# Side-chain choices in a nanobody against a Bifidobacterium flavodoxin-like protein

This site poses a mixed chemical problem: a binder must accommodate both a helix rich in polar and charged side chains and loops bearing aromatic rings and glycines. The target is a flavodoxin-like domain-containing protein from Bifidobacterium, and the binder is a nanobody. All structures and outcomes here are computed predictions, not measurements.

Target sequence: MVVVYFSRAGENYGVGNVKVGNTAKLAEAIAEETDAPLIEITRNEPYPEGYDEATSVAQDERRDNARPQITLNGDADALESADIIFLGHPIWWGDAPMPIYTFLEGRDWAGKTIHPFCTHEGSGLGSTPNNIADATGAIVKTGLAVRGTDAQNNADKTAKAVSEWIAKAGL

Starting nanobody: QVQLQESGGGLVQAGGSLRLSCAASGSIISRYMTTWYRQAPGKQREWVATMFTDGVTKYASSVEGRFTLSRDNAKNTVYLQMNSLKPEDTAVYYCNLIYPDAEYWGQGTQVTVSS

Folding the sequences together gives this model.
């Protein structure tokens, strides 16, 4: 098992300027529960630290169906050998961020199972599990959605949601 | 709290027109992507049209050329002008406001197009 995620530190909705992004907090909780290694997806051109500027770039990317260049930070061999991938992202403008689609489209997903997770402030997962399945052809399981404010400020609630989700998945 | 009120649905004969409204309170509507979806009985929810925050619009191929989005910032409202309506356009129409991390849905408004 591995945890692969994209997250943005800096100014975020409802939590101020954070050193560790909302999705990174959730990914850390999943890695603690599963003892799986973490792999962070980063955009080679960093998003702006300011919320308004970052959301404008994100909307342009979604509108244009962009595939920004990325770097994977972590144990690439663990990723290649894993059959179970926890895939994490924030919800941006009703979808996963475009770096997630760069990651998904650059790989062969044969024999892989994806457990999606997201941070949001009211959208839940939306259509993102279906979009991931369409992009990959992988087996996509029931996902987890946690509010970003809970991921930052309610560690016990977040840990409980993670534990229940992992148990329901039989993992 | 952001709240939506949809209006403008009803019964219309084929070839007719309706204008749907999505009025927001508790926030400024131009800060959102505004999206219309529709759902006919026994069918999955279908994307209809999107207005981006800068006013750029996109439409599903089934409605392009017949439906037009517009925004009145003074009334905090997005409109869906539906012309040349067909019986296939019969559905409940939902307004969806999308913010970067959140979204809000209206209750839906029924549109019925008689042949």
């Amino acid at each position: 098992m591995v945890v692969v995620y994209f997250s943005r530190a800096g100014e975020n909705y409802g939590v101020g300027n954070v050193k560790v992004g909302n999705t990174a907090k959730l990914a850390e909780a999943i890695a603690e529960e599963t003892d799986a290694p973490l792999i962070e997806i980063t955009r080679n051109e960093p998003y702006p630290e300011g919320y308004d500027e970052a959301t404008s770039v994100a909307q342009d990317e979604r509108r244009d169906n962009a595939r920004p260049q990325i770097t994977l930070n972590g144990d690439a061999d663990a990723l290649e050998s894993a059959d179970i991938i926890f895939l994490g992202h924030p919800i941006w403008w009703g979808d996963a961020p475009m770096p997630i689609y760069t990651f998904l489209e650059g790989r062969d997903w044969a024999g892989k199972t994806i457990h999606p997770f997201c941070t949001h402030e009211g959208s839940g997962l939306g259509s993102t599990p279906n979009n991931i399945a369409d992009a990959t052809g992988a087996i996509v399981k029931t996902g987890l959605a946690v509010r970003g404010t809970d991921a930052q400020n309610n560690a016990d609630k977040t840990a409980k949601a993670v534990s229940e989700w992992i148990a329901k998945a039989g993992l | 709290q952001v709240q939506l009120q949809e209006s403008g649905g009803g019964l219309v004969q084929a070839g007719g027109s309706l204008r749907l409204s999505c009025a927001a309170s508790g926030s400024i509507i131009s800060r959102y992507m505004t999206t219309w979806y529709r759902q006919a009985p026994g069918k999955q929810r279908e994307w209809v049209a999107t207005m981006f925050t800068d006013g750029v619009t996109k439409y599903a191929s089934s409605v392009e050329g017949r439906f037009t989005l517009s925004r009145d910032n003074a009334k905090n409202t997005v409109y869906l002008q539906m012309n040349s309506l067909k019986p296939e356009d019969t559905a409940v129409y939902y307004c969806n406001l999308i913010y970067p991390d959140a979204e809000y849905w209206g209750q839906g408004t029924q549109v019925t197009v008689s042949s």

Numbering is sequential along each chain and follows no antibody scheme. Substitutions are always in the nanobody's binding loops, CDR1 to CDR3. Each candidate is compared with the parent, the best design so far.

1. What do Met33→Leu/Ile98→Trp, in CDR1 and CDR3, do? Predicted binding is reduced, so the parent stays. Leucine keeps methionine's contact with target Trp93 but loses Gln59, while tryptophan reaches beyond Trp93 to target Ile91, Gly94 and Ser123. Touching more residues need not mean fitting better.

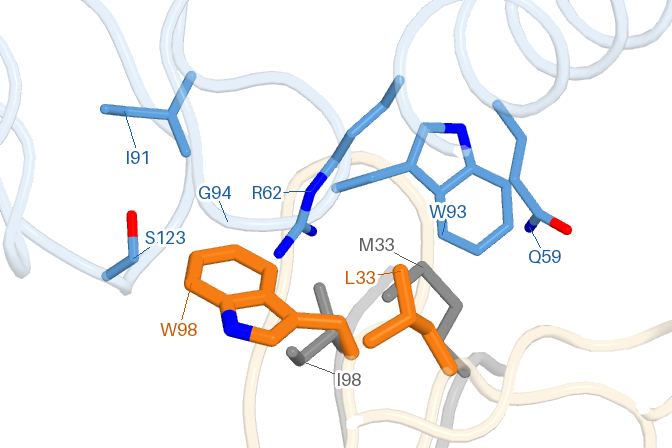
Met33→Leu/Ile98→Trp near target Gln59 and Trp93, with old side chains gray, new ones orange and target residues blue. In every panel, a dashed line is a polar contact in that particular model; the description keeps to bonds found in a majority of the models.

2. How do Pro100→Glu/Glu103→Asn fare in CDR3? The candidate comes out far behind in the prediction. In the parent, proline lies against target Tyr51, Thr55 and Trp93, sharing a backbone hydrogen bond with Trp93, while glutamate touches target Ser123. The candidate cannot be placed reliably, perhaps because proline's rigid ring shaped the loop.

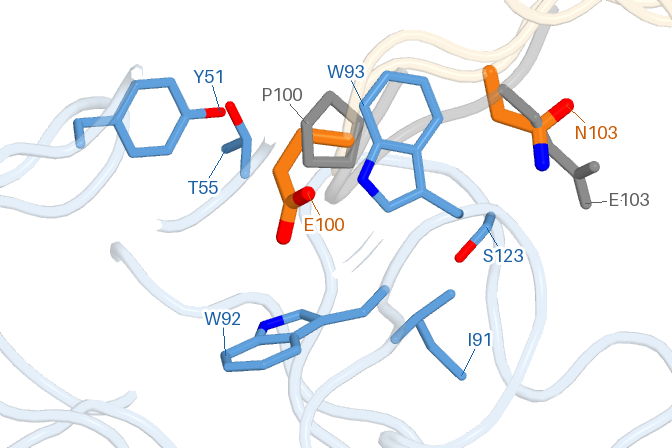
Pro100→Glu/Glu103→Asn with target Tyr51, Thr55, Trp93 and Ser123.

3. What follows from Val56→Ile/Lys58→Leu in CDR2? Predicted binding is essentially unchanged, and neither is kept. Isoleucine rests against target Arg63, which valine only grazed, but leucine loses lysine's hydrogen bond to that residue's backbone. Gain and loss may cancel.

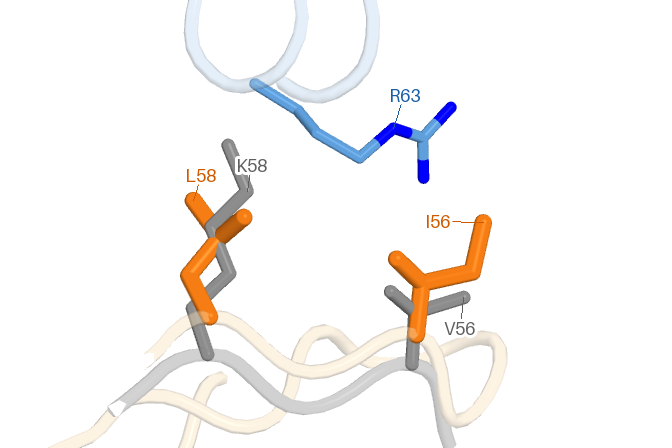
Val56→Ile/Lys58→Leu beside target Arg63.

4. How do Arg31→Asn/Asp54→Tyr, in CDR1 and CDR2, compare with the parent? They are predicted to weaken binding. Binder position 31 hardly reaches target Trp93 either way. Tyrosine gives up aspartate's salt bridge to target Arg63 and merely brushes Gln59 and Asp60, making it the likelier cause.

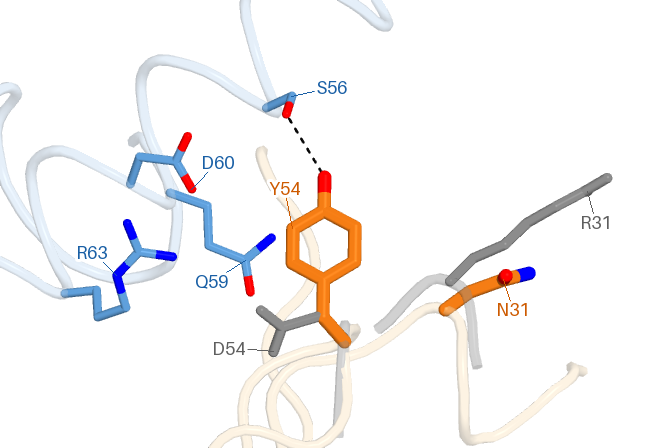
Arg31→Asn/Asp54→Tyr with target Gln59, Asp60 and Arg63.

5. What happens with Ile98→Val/Tyr99→Gln in CDR3? The candidate comes out about level in the prediction, so the parent stays. Valine preserves isoleucine's contact with target Trp93. Glutamine loses tyrosine's contact with target Tyr13, suggesting that this aromatic pairing contributes little.

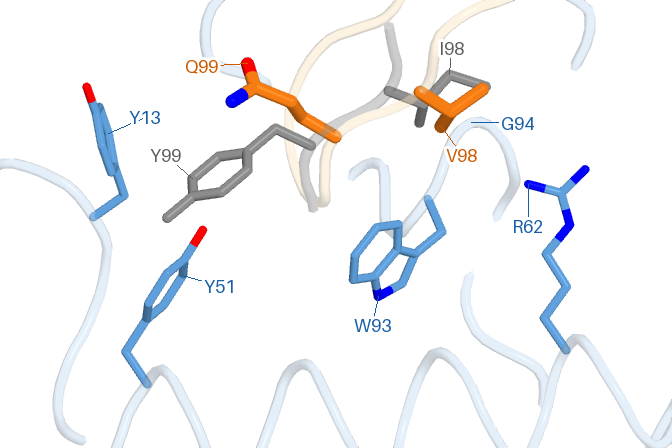
Ile98→Val/Tyr99→Gln with target Tyr13, Trp93 and Gly94.

6. What do Phe52→Asn/Val56→Phe do in CDR2? Predicted binding is greatly reduced. The parent's Phe52 lies against target Gln59 and Arg63, while its Val56 skims Arg63. No dependable arrangement emerges for the candidate; losing one ring or crowding in the other could be responsible.

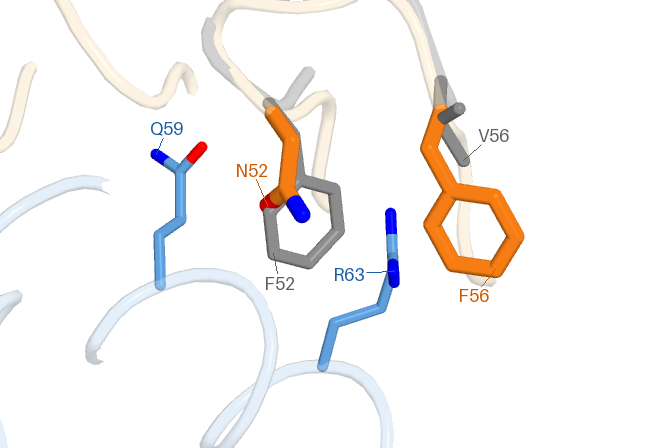
Phe52→Asn/Val56→Phe beside target Gln59 and Arg63.

7. How do Phe52→Leu/Lys58→Trp fare in the same loop? They are predicted to weaken binding sharply. They remove the ring covering target Gln59 and Arg63 and the amine bonding to Arg63's backbone, leaving the complex uncertain. Hydrophobicity alone may not suffice at binder position 52, though the bulky tryptophan could also be at fault.

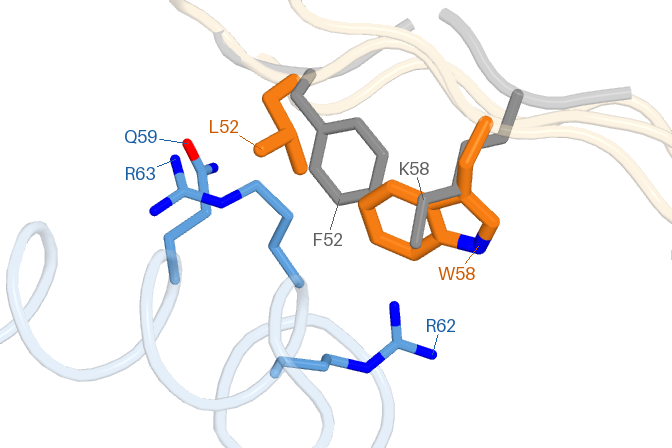
Phe52→Leu/Lys58→Trp with target Gln59, Arg62 and Arg63.

8. What comes of Val56→Ile/Asp101→Glu, in CDR2 and CDR3? The candidate comes out ahead in the prediction and becomes the parent. Isoleucine again settles against target Arg63. Glutamate keeps aspartate's hydrogen bonds to target Tyr51 and Glu121 and adds packing against Tyr51 and His120, while its backbone gains bonds to target Gly122 and Ser123. The extra methylene may let the side chain hold Tyr51 while the backbone aligns with the target loop, although neither substitution is tested alone.

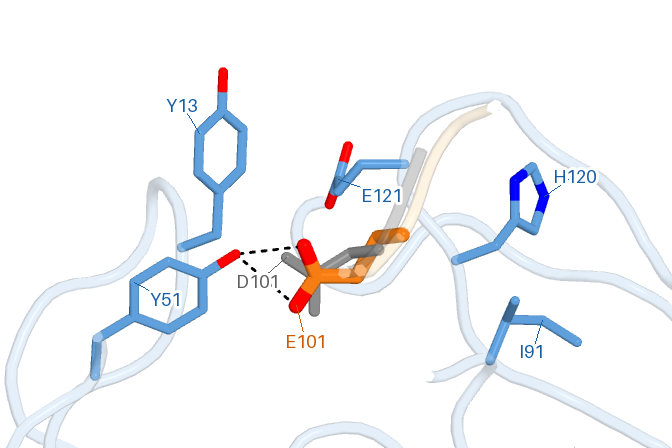
Asp101→Glu with target Tyr51, His120 and Glu121.

9. What is the effect of Asp54→Tyr/Tyr99→His, in CDR2 and CDR3? Predicted binding falls steeply. The parent's aspartate pairs with target Arg63 but sits near the like-charged Asp60, and its Tyr99 makes only glancing contacts. The candidate has no trustworthy placement. As in candidate 4, tyrosine may be too bulky for binder position 54.

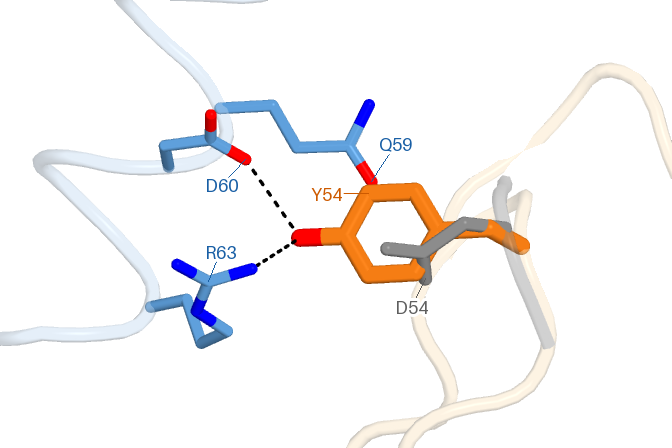
Asp54→Tyr beside target Gln59, Asp60 and Arg63.

10. Where do Ile56→His/Glu101→Asp, in CDR2 and CDR3, leave the design? It comes out behind in the prediction. Histidine still contacts target Arg63, but aspartate loses target His120 and the backbone bonds to Gly122 and Ser123. Binder Ala102 also leaves Gly122. This supports a role for glutamate's length, though histidine may contribute.

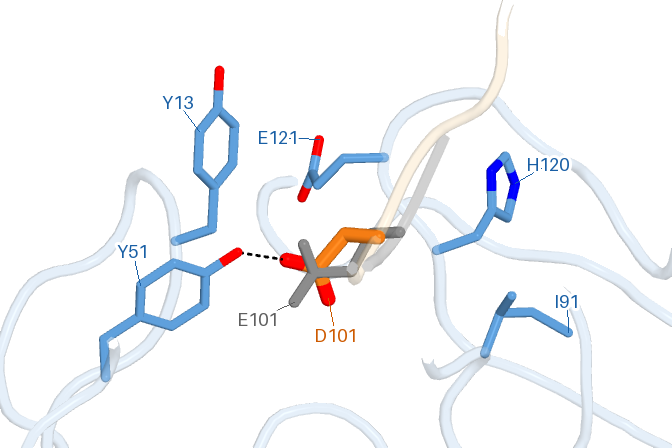
Glu101→Asp with target Tyr51, His120 and Glu121.

11. What happens with Phe52→Asn/Asp54→Ile in CDR2? Predicted binding is much reduced. The ring against target Gln59 and Arg63 disappears along with the salt bridge to Arg63. The modelled complex is too uncertain to show new contacts, but removing binder Phe52 again accompanies a large loss.

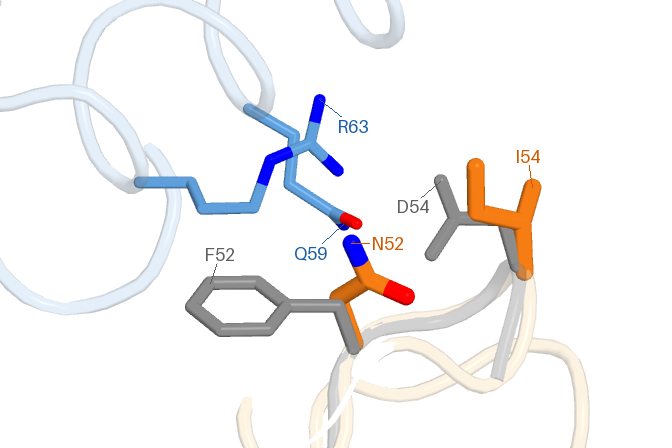
Phe52→Asn/Asp54→Ile laid onto the parent's pose, beside target Gln59 and Arg63.

12. How do Phe52→Leu/Lys58→Asn fare in CDR2? This candidate falls far behind in the prediction. Both replaced residues engaged target Arg63, and no reliable pose remains. Leucine at binder position 52 fares badly with either a large or a small residue at 58, which points toward the missing ring, though both candidates also lack the lysine.

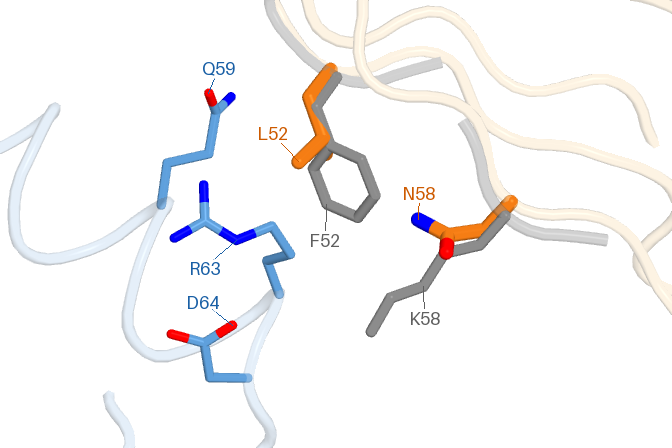
Phe52→Leu/Lys58→Asn with target Gln59, Arg63 and Asp64.

13. What do Thr53→Ser/Ile98→Lys, in CDR2 and CDR3, change? Predicted binding stays about the same, and the parent is retained. Serine keeps threonine's hydrogen bonds to target Gln59 but loses its packing against Gln59 and Trp93. Lysine maintains contact with target Trp93, presumably through its hydrocarbon stem, and adds Gly94. Elsewhere, binder Met33 gains target Arg62 while binder Ala102 loses target Gly122, so the changes may balance.

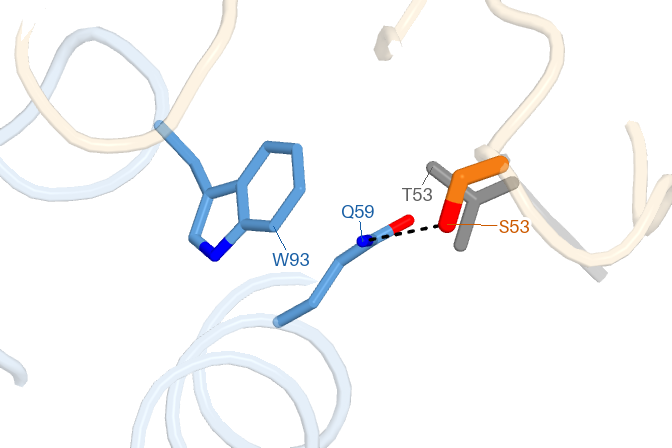
Thr53→Ser beside target Gln59 and Trp93.

14. What follows from Asp54→Ser/Tyr99→Glu, in CDR2 and CDR3? Predicted binding is greatly improved, and this becomes the parent. Serine, only brushing target Gln59, gives up the salt bridge to Arg63 but removes the negative charge near Asp60. Glutamate, like the tyrosine before it, scarcely meets the target, and binder Met33 gains contact with target Arg62. Relieving repulsion without adding bulk may help, but the contacts do not fully explain so large a gain.

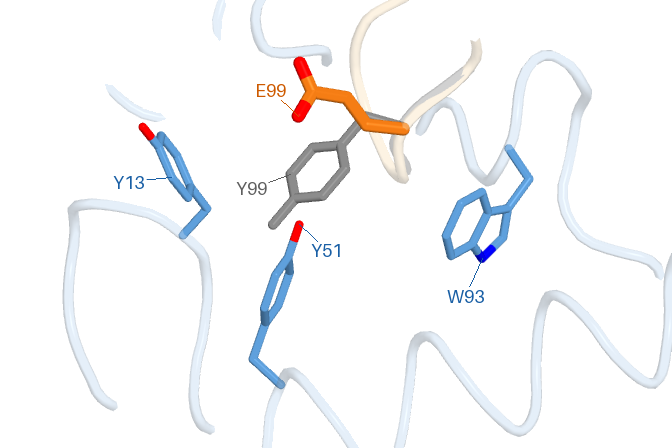
Tyr99→Glu with target Tyr13, Tyr51 and Trp93.

15. How do Pro100→Phe/Ala102→Arg fare in CDR3? The pair is predicted to weaken binding. Phenylalanine keeps proline's contacts and adds target Tyr51, Ala58 and Trp92, while arginine meets target Tyr13 instead of Gly122. Between them, binder Glu101 loses its hydrogen bonds to target Tyr51 and Gly122 and its contact with His120. Larger neighbours probably displace it.

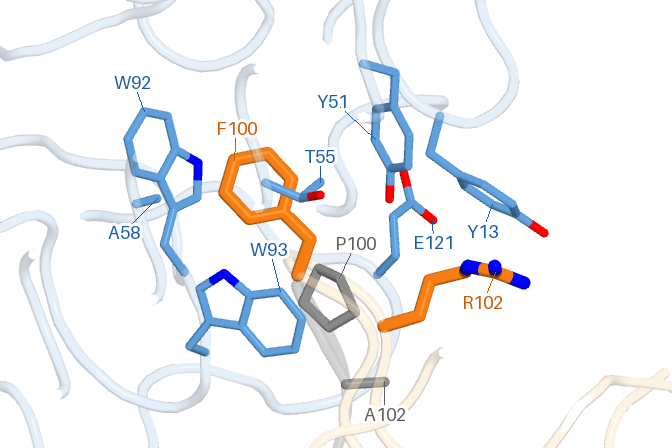
Pro100→Phe/Ala102→Arg with target Tyr13, Tyr51, Trp92 and Trp93.

16. What comes of Ile56→Gly/Ile98→Gln, in CDR2 and CDR3? The candidate comes out behind in the prediction. Glutamine retains contact with target Trp93, adds Gly94 and hydrogen-bonds to Arg62. Glycine has no side chain to lay against target Arg63, a loss that may outweigh those additions.

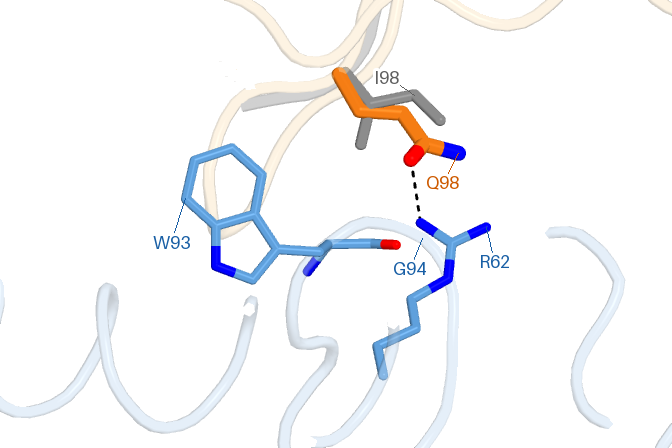
Ile98→Gln with target Arg62, Trp93 and Gly94.

The best design overall is candidate 14, carrying Asp54→Ser/Val56→Ile/Tyr99→Glu/Asp101→Glu. It comes out far ahead of the starting nanobody in the prediction, with a confidently modelled interface.

Final sequence: QVQLQESGGGLVQAGGSLRLSCAASGSIISRYMTTWYRQAPGKQREWVATMFTSGITKYASSVEGRFTLSRDNAKNTVYLQMNSLKPEDTAVYYCNLIEPEAEYWGQGTQVTVSS

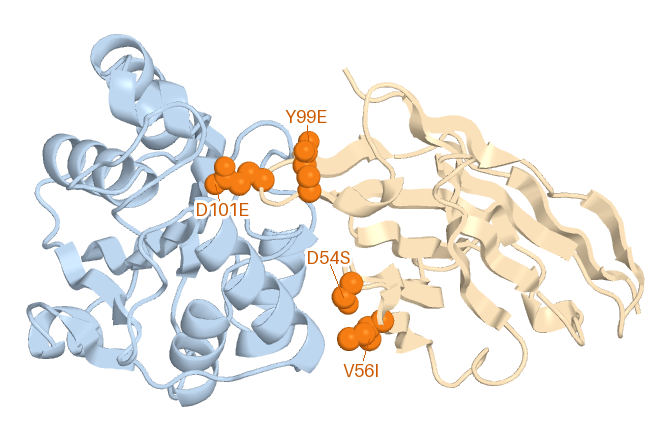
The final complex, with the target pale blue, the binder pale orange and side chains that differ from the start as orange spheres.

Against the target helix, the predictions favor an aromatic Phe52, a hydrogen-bonding Thr53, a hydrophobic Ile56 and the amine of Lys58 on the binder, gathered around target Gln59 and Arg63. Binder Met33, Ile98 and Pro100 surround target Trp93, with position 98 apparently tolerating valine or lysine. At binder position 101, they favor glutamate, which reaches target Tyr51 while its backbone pairs with Glu121 to Ser123. They also favor a small, neutral Ser54 together with Glu99 on the binder.

Because substitutions came in pairs, individual preferences remain inferences. The predictions argue against removing binder Phe52 or Pro100, putting bulk at position 54, stripping the side chain from 56, or crowding Glu101 for extra contacts nearby.